Side-chain substitutions in a minibinder against a GCN5 family acetyltransferase

An arginine-rich protein surface poses a mixed chemical problem. Each arginine ends in a charged group that is costly to strip of water, yet its aliphatic stem and flat guanidinium face also offer surface for packing. The site considered here belongs to a GCN5 family acetyltransferase from an unclassified Methylobacterium, and an 88-residue minibinder meets it with two helices. All structures are modeled, and all effects on binding are computed estimates that have not been tested experimentally.

Target sequence: MSTSTTSIRRARPTDADRLSDVFDETWREAYRGLIPGVSLERMIARRSAQWWLGAAQRRRPLVVVETGEGVVGYAVYGPARSRGLGTEGEIDELYIRPEHQGLGLGRRLFRAVRNDMHDHGLHTVGVWALEGNDRAETFYLGLGATVAGRGTDSIAGSVLPKVGYRFA

Starting binder sequence: SKEEYFKRMIKEMDEKVKELEGKVLYYMALMDEYAYKDKKKHEEAKEMFEYYKDKYNEYEKVLAAAENAFDKGDSKEVDKRIEEYKKL

The predicted pose of the binder on its target:
Amino acid sequence: MSTSTTSIRRARPTDADRLSDVFDETWREAYRGLIPGVSLERMIARRSAQWWLGAAQRRRPLVVVETGEGVVGYAVYGPARSRGLGTEGEIDELYIRPEHQGLGLGRRLFRAVRNDMHDHGLHTVGVWALEGNDRAETFYLGLGATVAGRGTDSIAGSVLPKVGYRFA
Amino acid sequence: SKEEYFKRMIKEMDEKVKELEGKVLYYMALMDEYAYKDKKKHEEAKEMFEYYKDKYNEYEKVLAAAENAFDKGDSKEVDKRIEEYKKL
Repeated sequence: MSTSTTSIRRARPTDADRLSDVFDETWREAYRGLIPGVSLERMIARRSAQWWLGAAQRRRPLVVVETGEGVVGYAVYGPARSRGLGTEGEIDELYIRPEHQGLGLGRRLFRAVRNDMHDHGLHTVGVWALEGNDRAETFYLGLGATVAGRGTDSIAGSVLPKVGYRFA
Repeated sequence: SKEEYFKRMIKEMDEKVKELEGKVLYYMALMDEYAYKDKKKHEEAKEMFEYYKDKYNEYEKVLAAAENAFDKGDSKEVDKRIEEYKKL
């Protein structure tokens, strides 16, 4: 009998190819139509498997969601940076492959990240998402966030509005 | 040829952007290392992180504009962006 399990763990260098695939898929979906296609593909290619191998070895936490199908999601997080939402911790990226969304994996990943940050003294958490991203809004508000700020990101010369979510 | 010159310059811009990304990642890691350990070193790393993030965004913007212009065959715009790059 085969039992399918989901685990959330620190990334390893051997995850680099799968992380690259997850990144490619999620970024194409997130930025399609918002920046020029040639620029999007260049930025995706810049985060090659070699780039992700480096990311898995950096001190800033990178965790993955692994299923029977392999790595299907990841999160990058840690202490808040200079322009955070007045929070102790910050989630830089949190992505689940489109095909695996709607299965509760995002909520499980968020809780694991939140618990790890709590264990390291980071009790308040901030996260930014593009303005108009209804899925992210529904997700973070449903987890108990409040809207705590607005700003912009510069991506390949495009200025994209964003919304900041805060967890107390 | 002109096209070969444009390709070479765009590649040079891309290499510069990759270099700046490396600097951003380096100082971000230092900020994390000194968080709650050494306030002065954390502030110094933060200043460098912000400096290189701003530089990265400047070069990325010009690279993206040059690349888009080249893709559209707008040689005049590519020349303009290369000159802008040279002044950074």

In the starting model, binder helix 1 runs from target Arg46 past Arg58, Arg81 and Arg60 to Leu122, while helix 2 meets target Arg81, Arg46, Arg42 and the Ala156–Gly157 loop. Mutations are always in the binder. Each mutant is made from and compared with the baseline, the best design up to that point.

1. Consider Val17Glu, which is predicted to leave binding about the same. Val17 only grazes target Arg46, whereas the glutamate lies against it and forms salt bridges to both Arg42 and Arg46. Binder Glu60, however, gives up its own bridge to Arg46 while gaining a hydrogen bond to the target Ala156 backbone. The charge pairing may simply be redistributed, and the baseline stands.

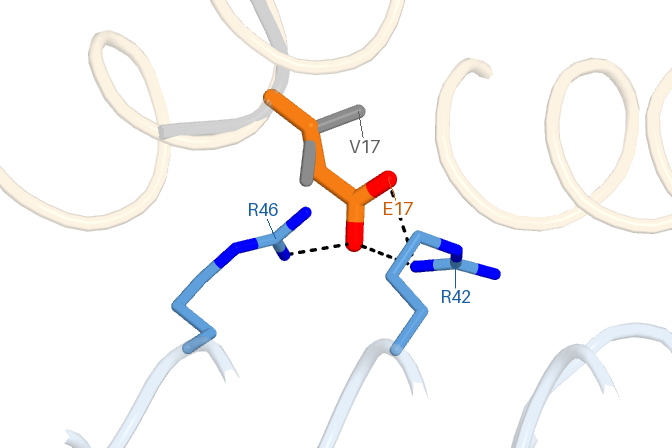
Val17Glu beside target Arg42 and Arg46, with the old side chain gray, the new one orange and target residues blue. In every panel, a dashed line is a polar contact in that particular model; a bond that most other predictions lack is treated as absent in the text.

2. It would seem that Lys18Arg leaves predicted affinity lower. Lys18 rests against target Arg46, but the mutant cannot be placed reliably on the target. Since both side chains are positive, the bulk or shape of the guanidinium group is a likelier cause than net charge. Lys18 is kept.

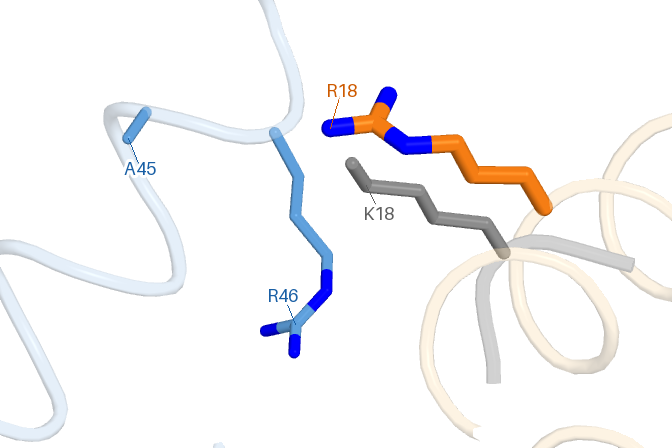
Lys18Arg near target Ala45 and Arg46.

3. Within the binder, the Met28Asn change decreases computed affinity. Met28 packs against target Arg81, and the mutant yields no dependable model of the complex. A short polar amide may forfeit that packing without allowing another interaction in its place. The mutation is dropped.

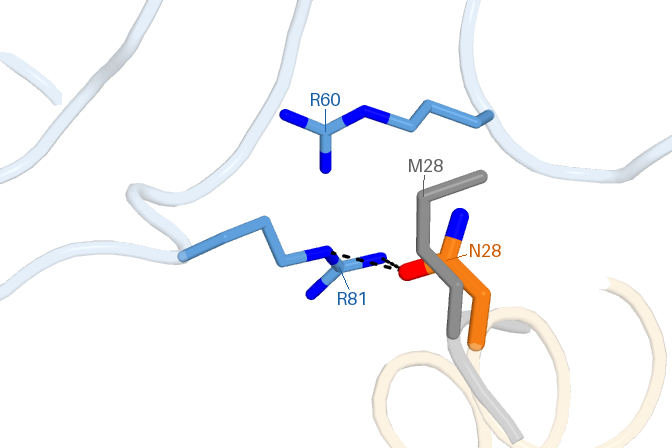
Met28Asn with target Arg60 and Arg81.

4. Predicted affinity for Met31Glu+Ala64Gln is classed as compromised. In the baseline, Met31 lies against target Arg81 and Ala64 against target Ala156. Both nonpolar residues become polar, one of them much larger, but the mutant's binding geometry is uncertain and the loss cannot be assigned to either mutation. Neither is retained.

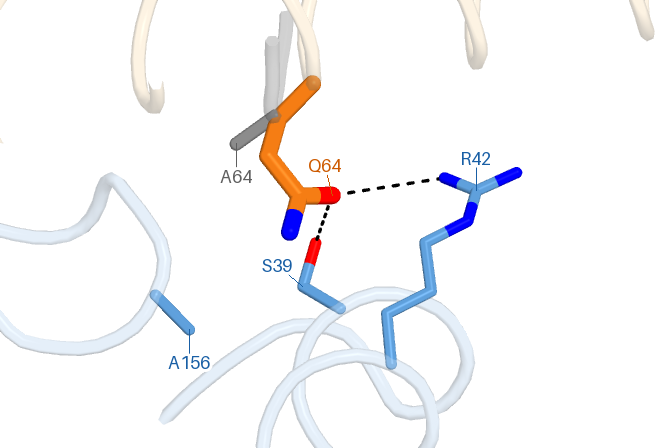
Ala64Gln with target Ser39, Arg42 and Ala156.

5. When Ala29Asp is introduced, the complex is predicted to be much tighter. Ala29 has no persistent contact with the target, whereas the aspartate sits against target Arg58 and Arg59. No salt bridge appears in this model, but a carboxylate beside a loop of three consecutive arginines plausibly benefits from their positive field. This mutant becomes the baseline.

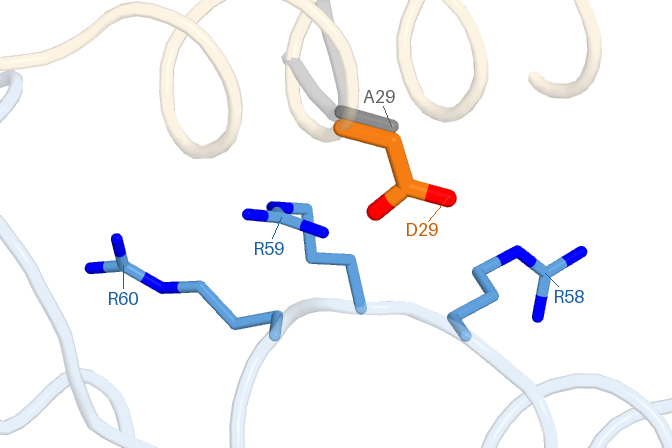
Ala29Asp beside target Arg58, Arg59 and Arg60.

6. Consider Glu33Ile+Leu63Ala, which is expected to hurt binding severely. Isoleucine preserves the packing of Glu33 against target Arg59 but removes a negative charge. Alanine scarcely reaches target Arg42, on which Leu63 rests, and binder Glu67 loses its hydrogen bond to target Ser39. Lost charge, lost packing or both could be responsible, and the pair is rejected.

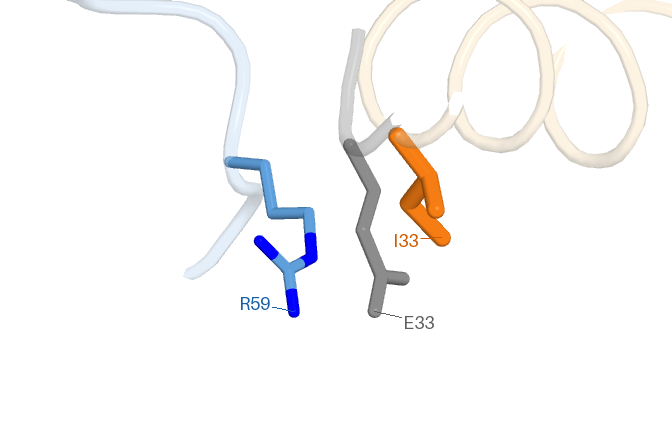
Glu33Ile next to target Arg59.

7. Asp29Lys appears to leave modeled affinity far lower. The aspartate's contacts with target Arg58 and Arg59 give way to a complex that cannot be modeled with confidence. Repulsion between lysine and the arginine loop is the likely reason, consistent with the advantage of aspartate over alanine here. Asp29 stays.

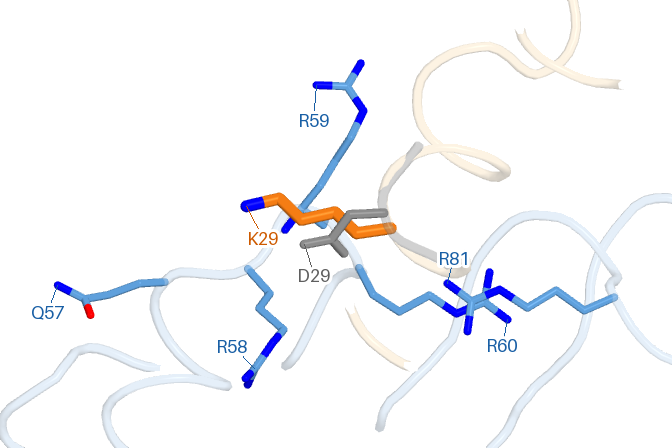
Asp29Lys, laid onto the earlier design's pose, with target Gln57, Arg58, Arg59, Arg60 and Arg81.

8. The Leu25Met+Ala65Asn change does not appreciably alter the binder's predicted affinity. Methionine keeps the leucine's contact with target Arg58 and also reaches Trp51, while Asn65 brushes target Gly157 from a position that had no stable contact. Binder Asp29 trades packing for a salt bridge with target Arg58, and binder Glu60 trades packing for a hydrogen bond to the target Ala156 backbone. These exchanges may roughly cancel, and the baseline is unchanged.

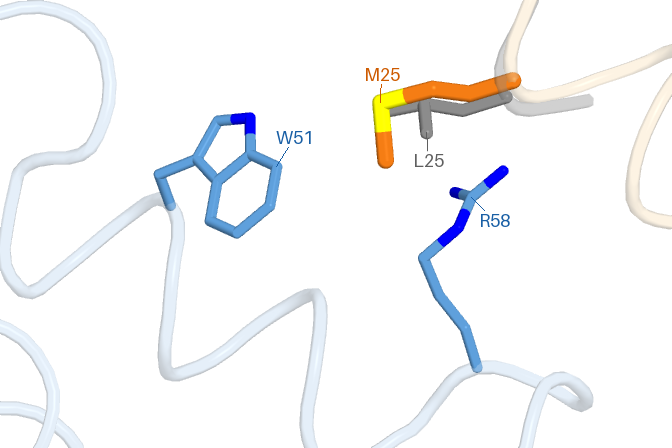
Leu25Met with target Trp51 and Arg58.

9. Computed affinity for Glu60Asp+Ala64Arg is classed as heavily compromised. Glu60 bridges target Arg42 and Arg46, but the shorter aspartate holds only Arg46. Where Ala64 touches just target Ala156, arginine also spreads over Ser39, Arg42 and Met43 and hydrogen bonds to the Ser39 backbone, bringing its charge close to target Arg46. Binder Glu67 loses its bond to Ser39. Repulsion and lost polar contacts probably outweigh the added packing, and both mutations are discarded.

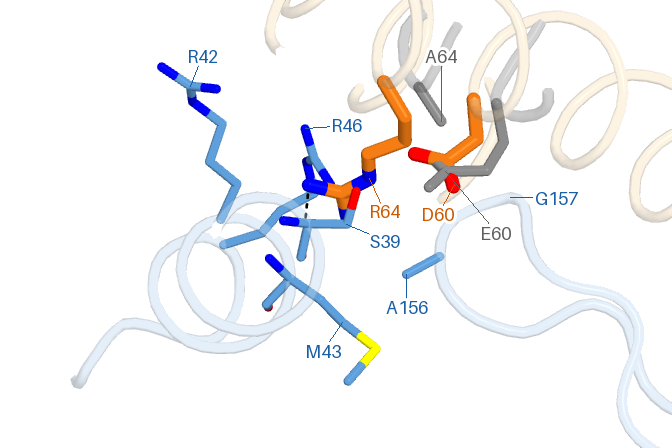
Glu60Asp+Ala64Arg among target Ser39, Arg42, Met43, Arg46, Ala156 and Gly157.

10. When Asp32Leu is introduced, the predicted complex is much weaker. Asp32 forms a salt bridge with target Arg60 and lies against Arg59 and Pro79, whereas no trustworthy arrangement emerges for the mutant. Leucine branches at the same carbon but is uncharged, which suggests that this position depends on its carboxylate. Asp32 is retained.

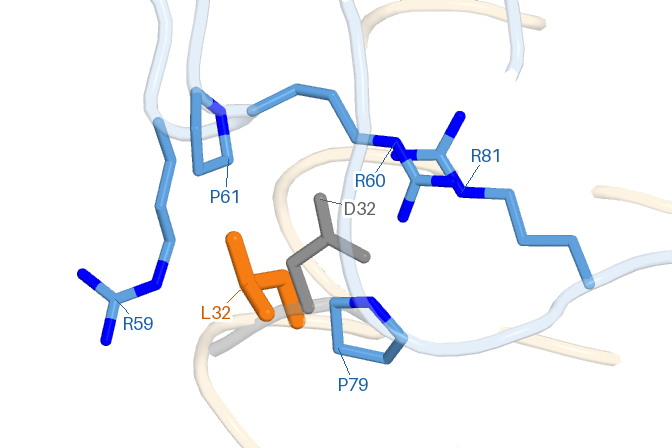
Asp32Leu, laid onto the earlier design's pose, with target Arg59, Arg60, Pro61, Pro79 and Arg81.

11. Consider Met28Lys, which is predicted to hurt binding greatly. A neutral chain resting on target Arg81 is replaced by a positive one of similar length, and the mutant's placement is unresolved. Repulsion from that arginine is a reasonable inference. The baseline keeps Met28.

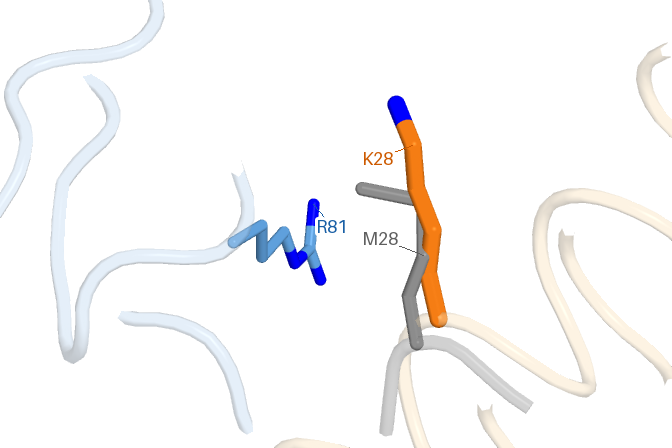
Met28Lys beside target Arg81.

12. It would seem that Asn68Leu leaves expected affinity lower. Asn68 contacts target Pro36 and hydrogen bonds to Ser39, while leucine settles against target Val38 instead. Neighboring binder Glu67 also loses its bond to Ser39, so the nonpolar contact apparently fails to repay the polar ones. The mutation is not kept.

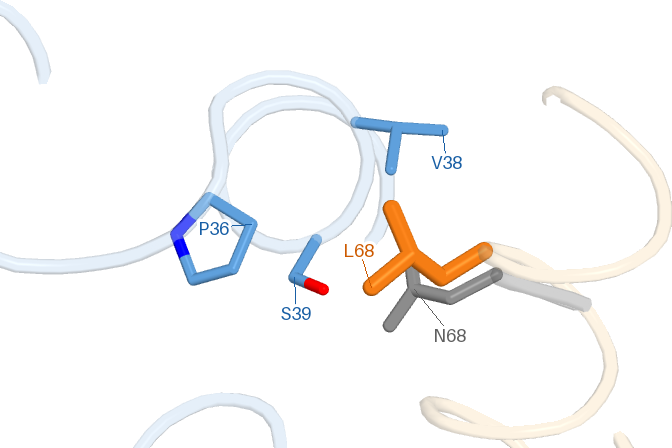
Asn68Leu with target Pro36, Val38 and Ser39.

13. Within the binder, Asp32Glu+Glu50Arg sharply decreases modeled affinity. Glu32 preserves the aspartate's salt bridge to target Arg60. Glu50 only skims target Arg83, whereas Arg50 presses against it, like charge to like, and hydrogen bonds to the backbone of target Arg81 and Ser82. Binder Tyr36 gains contacts with target His120 and binder Asp71 a bridge to target Arg42, but binder Met28, Ala35 and Glu60 release target Arg81, Pro79 and Arg42, respectively. Repulsion or the longer acid may displace the helices, and neither mutation is carried forward.

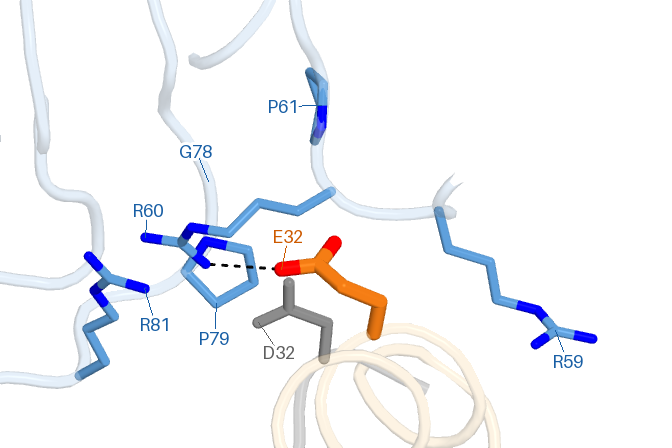
Asp32Glu with target Arg59, Arg60, Pro61, Gly78, Pro79 and Arg81.

14. Predicted affinity for Ala35Tyr is classed as improved. Alanine touches target Pro79 alone, while tyrosine covers both Pro79 and Leu122. Adjacent binder Tyr36 now packs against target His120 and hydrogen bonds to its backbone. Fuller coverage of this nonpolar patch by a side chain larger than alanine may account for the gain. Tyr35 joins Asp29 in the baseline.

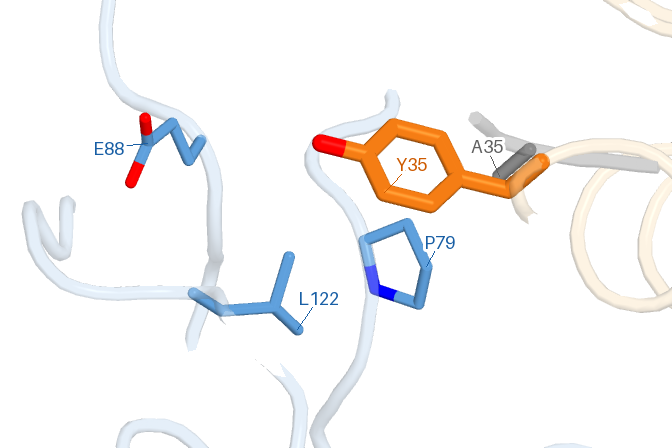
Ala35Tyr near target Pro79, Glu88 and Leu122.

15. When Val17Ser+Met28Gly is introduced, the complex is computed to be tighter. Serine turns valine's marginal contact with target Arg46 into a hydrogen bond. Glycine surrenders methionine's packing against target Arg60 and Arg81, but its backbone hydrogen bonds to Arg81, perhaps because it leaves room that asparagine and lysine do not. Binder Asp29 gains a salt bridge to target Arg58, binder Asn57 meets target Ser154, and binder Ala64 shifts from target Ala156 to Gly157. Neither mutation can be credited alone, and both enter the baseline.

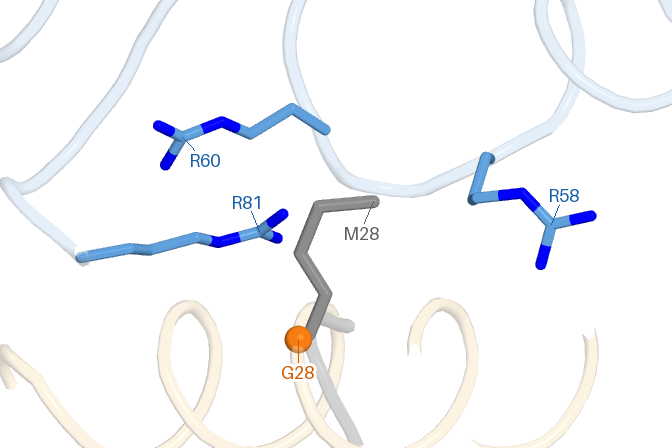
Met28Gly with target Arg58, Arg60 and Arg81.

16. Consider Tyr35Thr, which makes little difference to predicted binding. Threonine keeps the contact with target Pro79 but not Leu122, and binder Tyr36 loses its bond to the target His120 backbone. Binder Asp29 gains a bridge to target Arg81 while ceasing to pack against Arg58. The aromatic ring thus seems dispensable in this background, although the baseline keeps Tyr35.

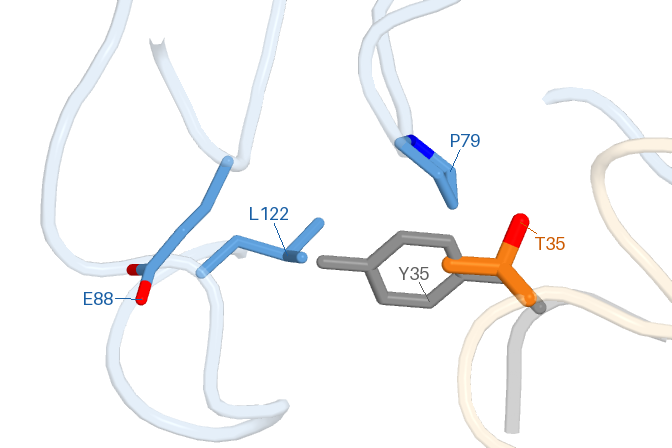
Tyr35Thr near target Pro79, Glu88 and Leu122.

17. Glu21His appears to leave computed affinity about where it was. Glu21 makes only glancing contact with target Arg46 and Trp51, and histidine has no consistent partner. Binder Asp29 again loses its packing against target Arg58. Position 21 is probably peripheral, and the baseline stands.

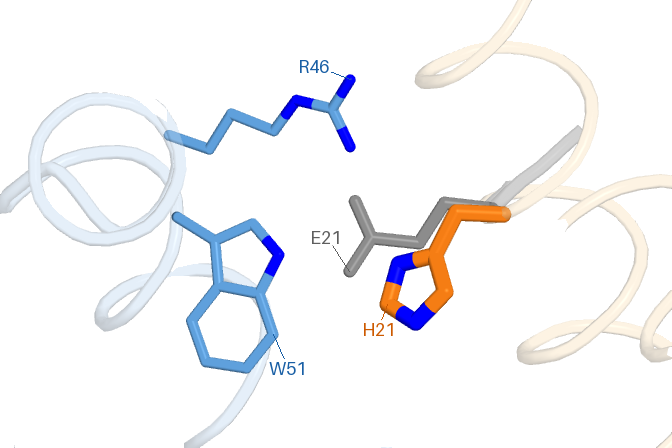
Glu21His with target Arg46 and Trp51.

18. The Glu21Arg+Glu60Asp change greatly decreases the binder's predicted affinity. Arg21, like the glutamate, hardly touches target Arg46, and Asp60 keeps the bridge to Arg46 but loses that to Arg42. Binder Asp14, Ser17 and Lys18 all lose hold of target Arg46, while binder Lys46 gains packing against target Arg83. Both mutants containing Glu60Asp fare badly, which casts suspicion on the shorter acid without isolating it, and the new positive charge may also contribute. The pair is rejected.

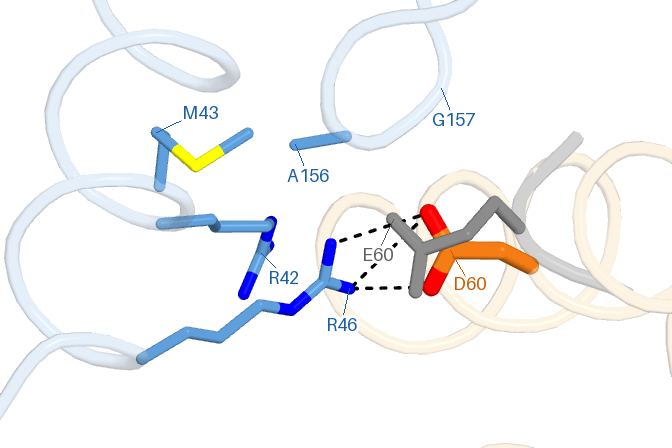
Glu60Asp with target Arg42, Met43, Arg46, Ala156 and Gly157.

The best design overall is mutant 15, which carries Val17Ser+Met28Gly+Ala29Asp+Ala35Tyr. It is predicted to bind far better than the start, and its interface is modeled with confidence.

Final binder sequence: SKEEYFKRMIKEMDEKSKELEGKVLYYGDLMDEYYYKDKKKHEEAKEMFEYYKDKYNEYEKVLAAAENAFDKGDSKEVDKRIEEYKKL

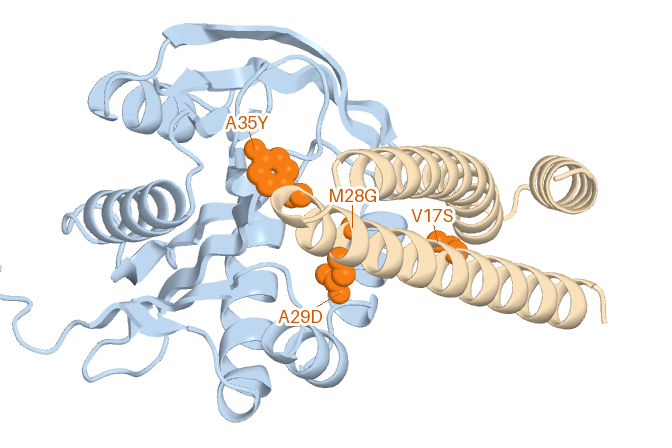
The whole final complex, with the target pale blue, the binder pale orange and side chains that differ from the start as orange spheres.

The predictions favor an acidic binding face matched to the target's arginines. On helix 1, the clearest preferences are for Asp29 and Asp32, which together engage target Arg58, Arg59, Arg60 and Arg81, with binder Glu33 alongside. Binder Asp14, Ser17 and Lys18 surround target Arg46. Glycine at binder position 28, favored in combination with Ser17, offers its backbone to target Arg81. At position 35, tyrosine suits the surface around target Pro79 better than alanine, and threonine serves about as well as tyrosine.

On helix 2, the models favor keeping Glu60, which is long enough to bridge target Arg42 and Arg46, together with nonpolar Leu63 and small Ala64, although the evidence for all three comes from paired mutations. Binder Glu67 and Asn68 supply hydrogen bonds to target Ser39. The predictions disfavor new positive charge near the target's arginines, most clearly at binder positions 28 and 29, as well as arginine at 18, asparagine at 28, and leucine in place of the polar side chains at 32 and 68.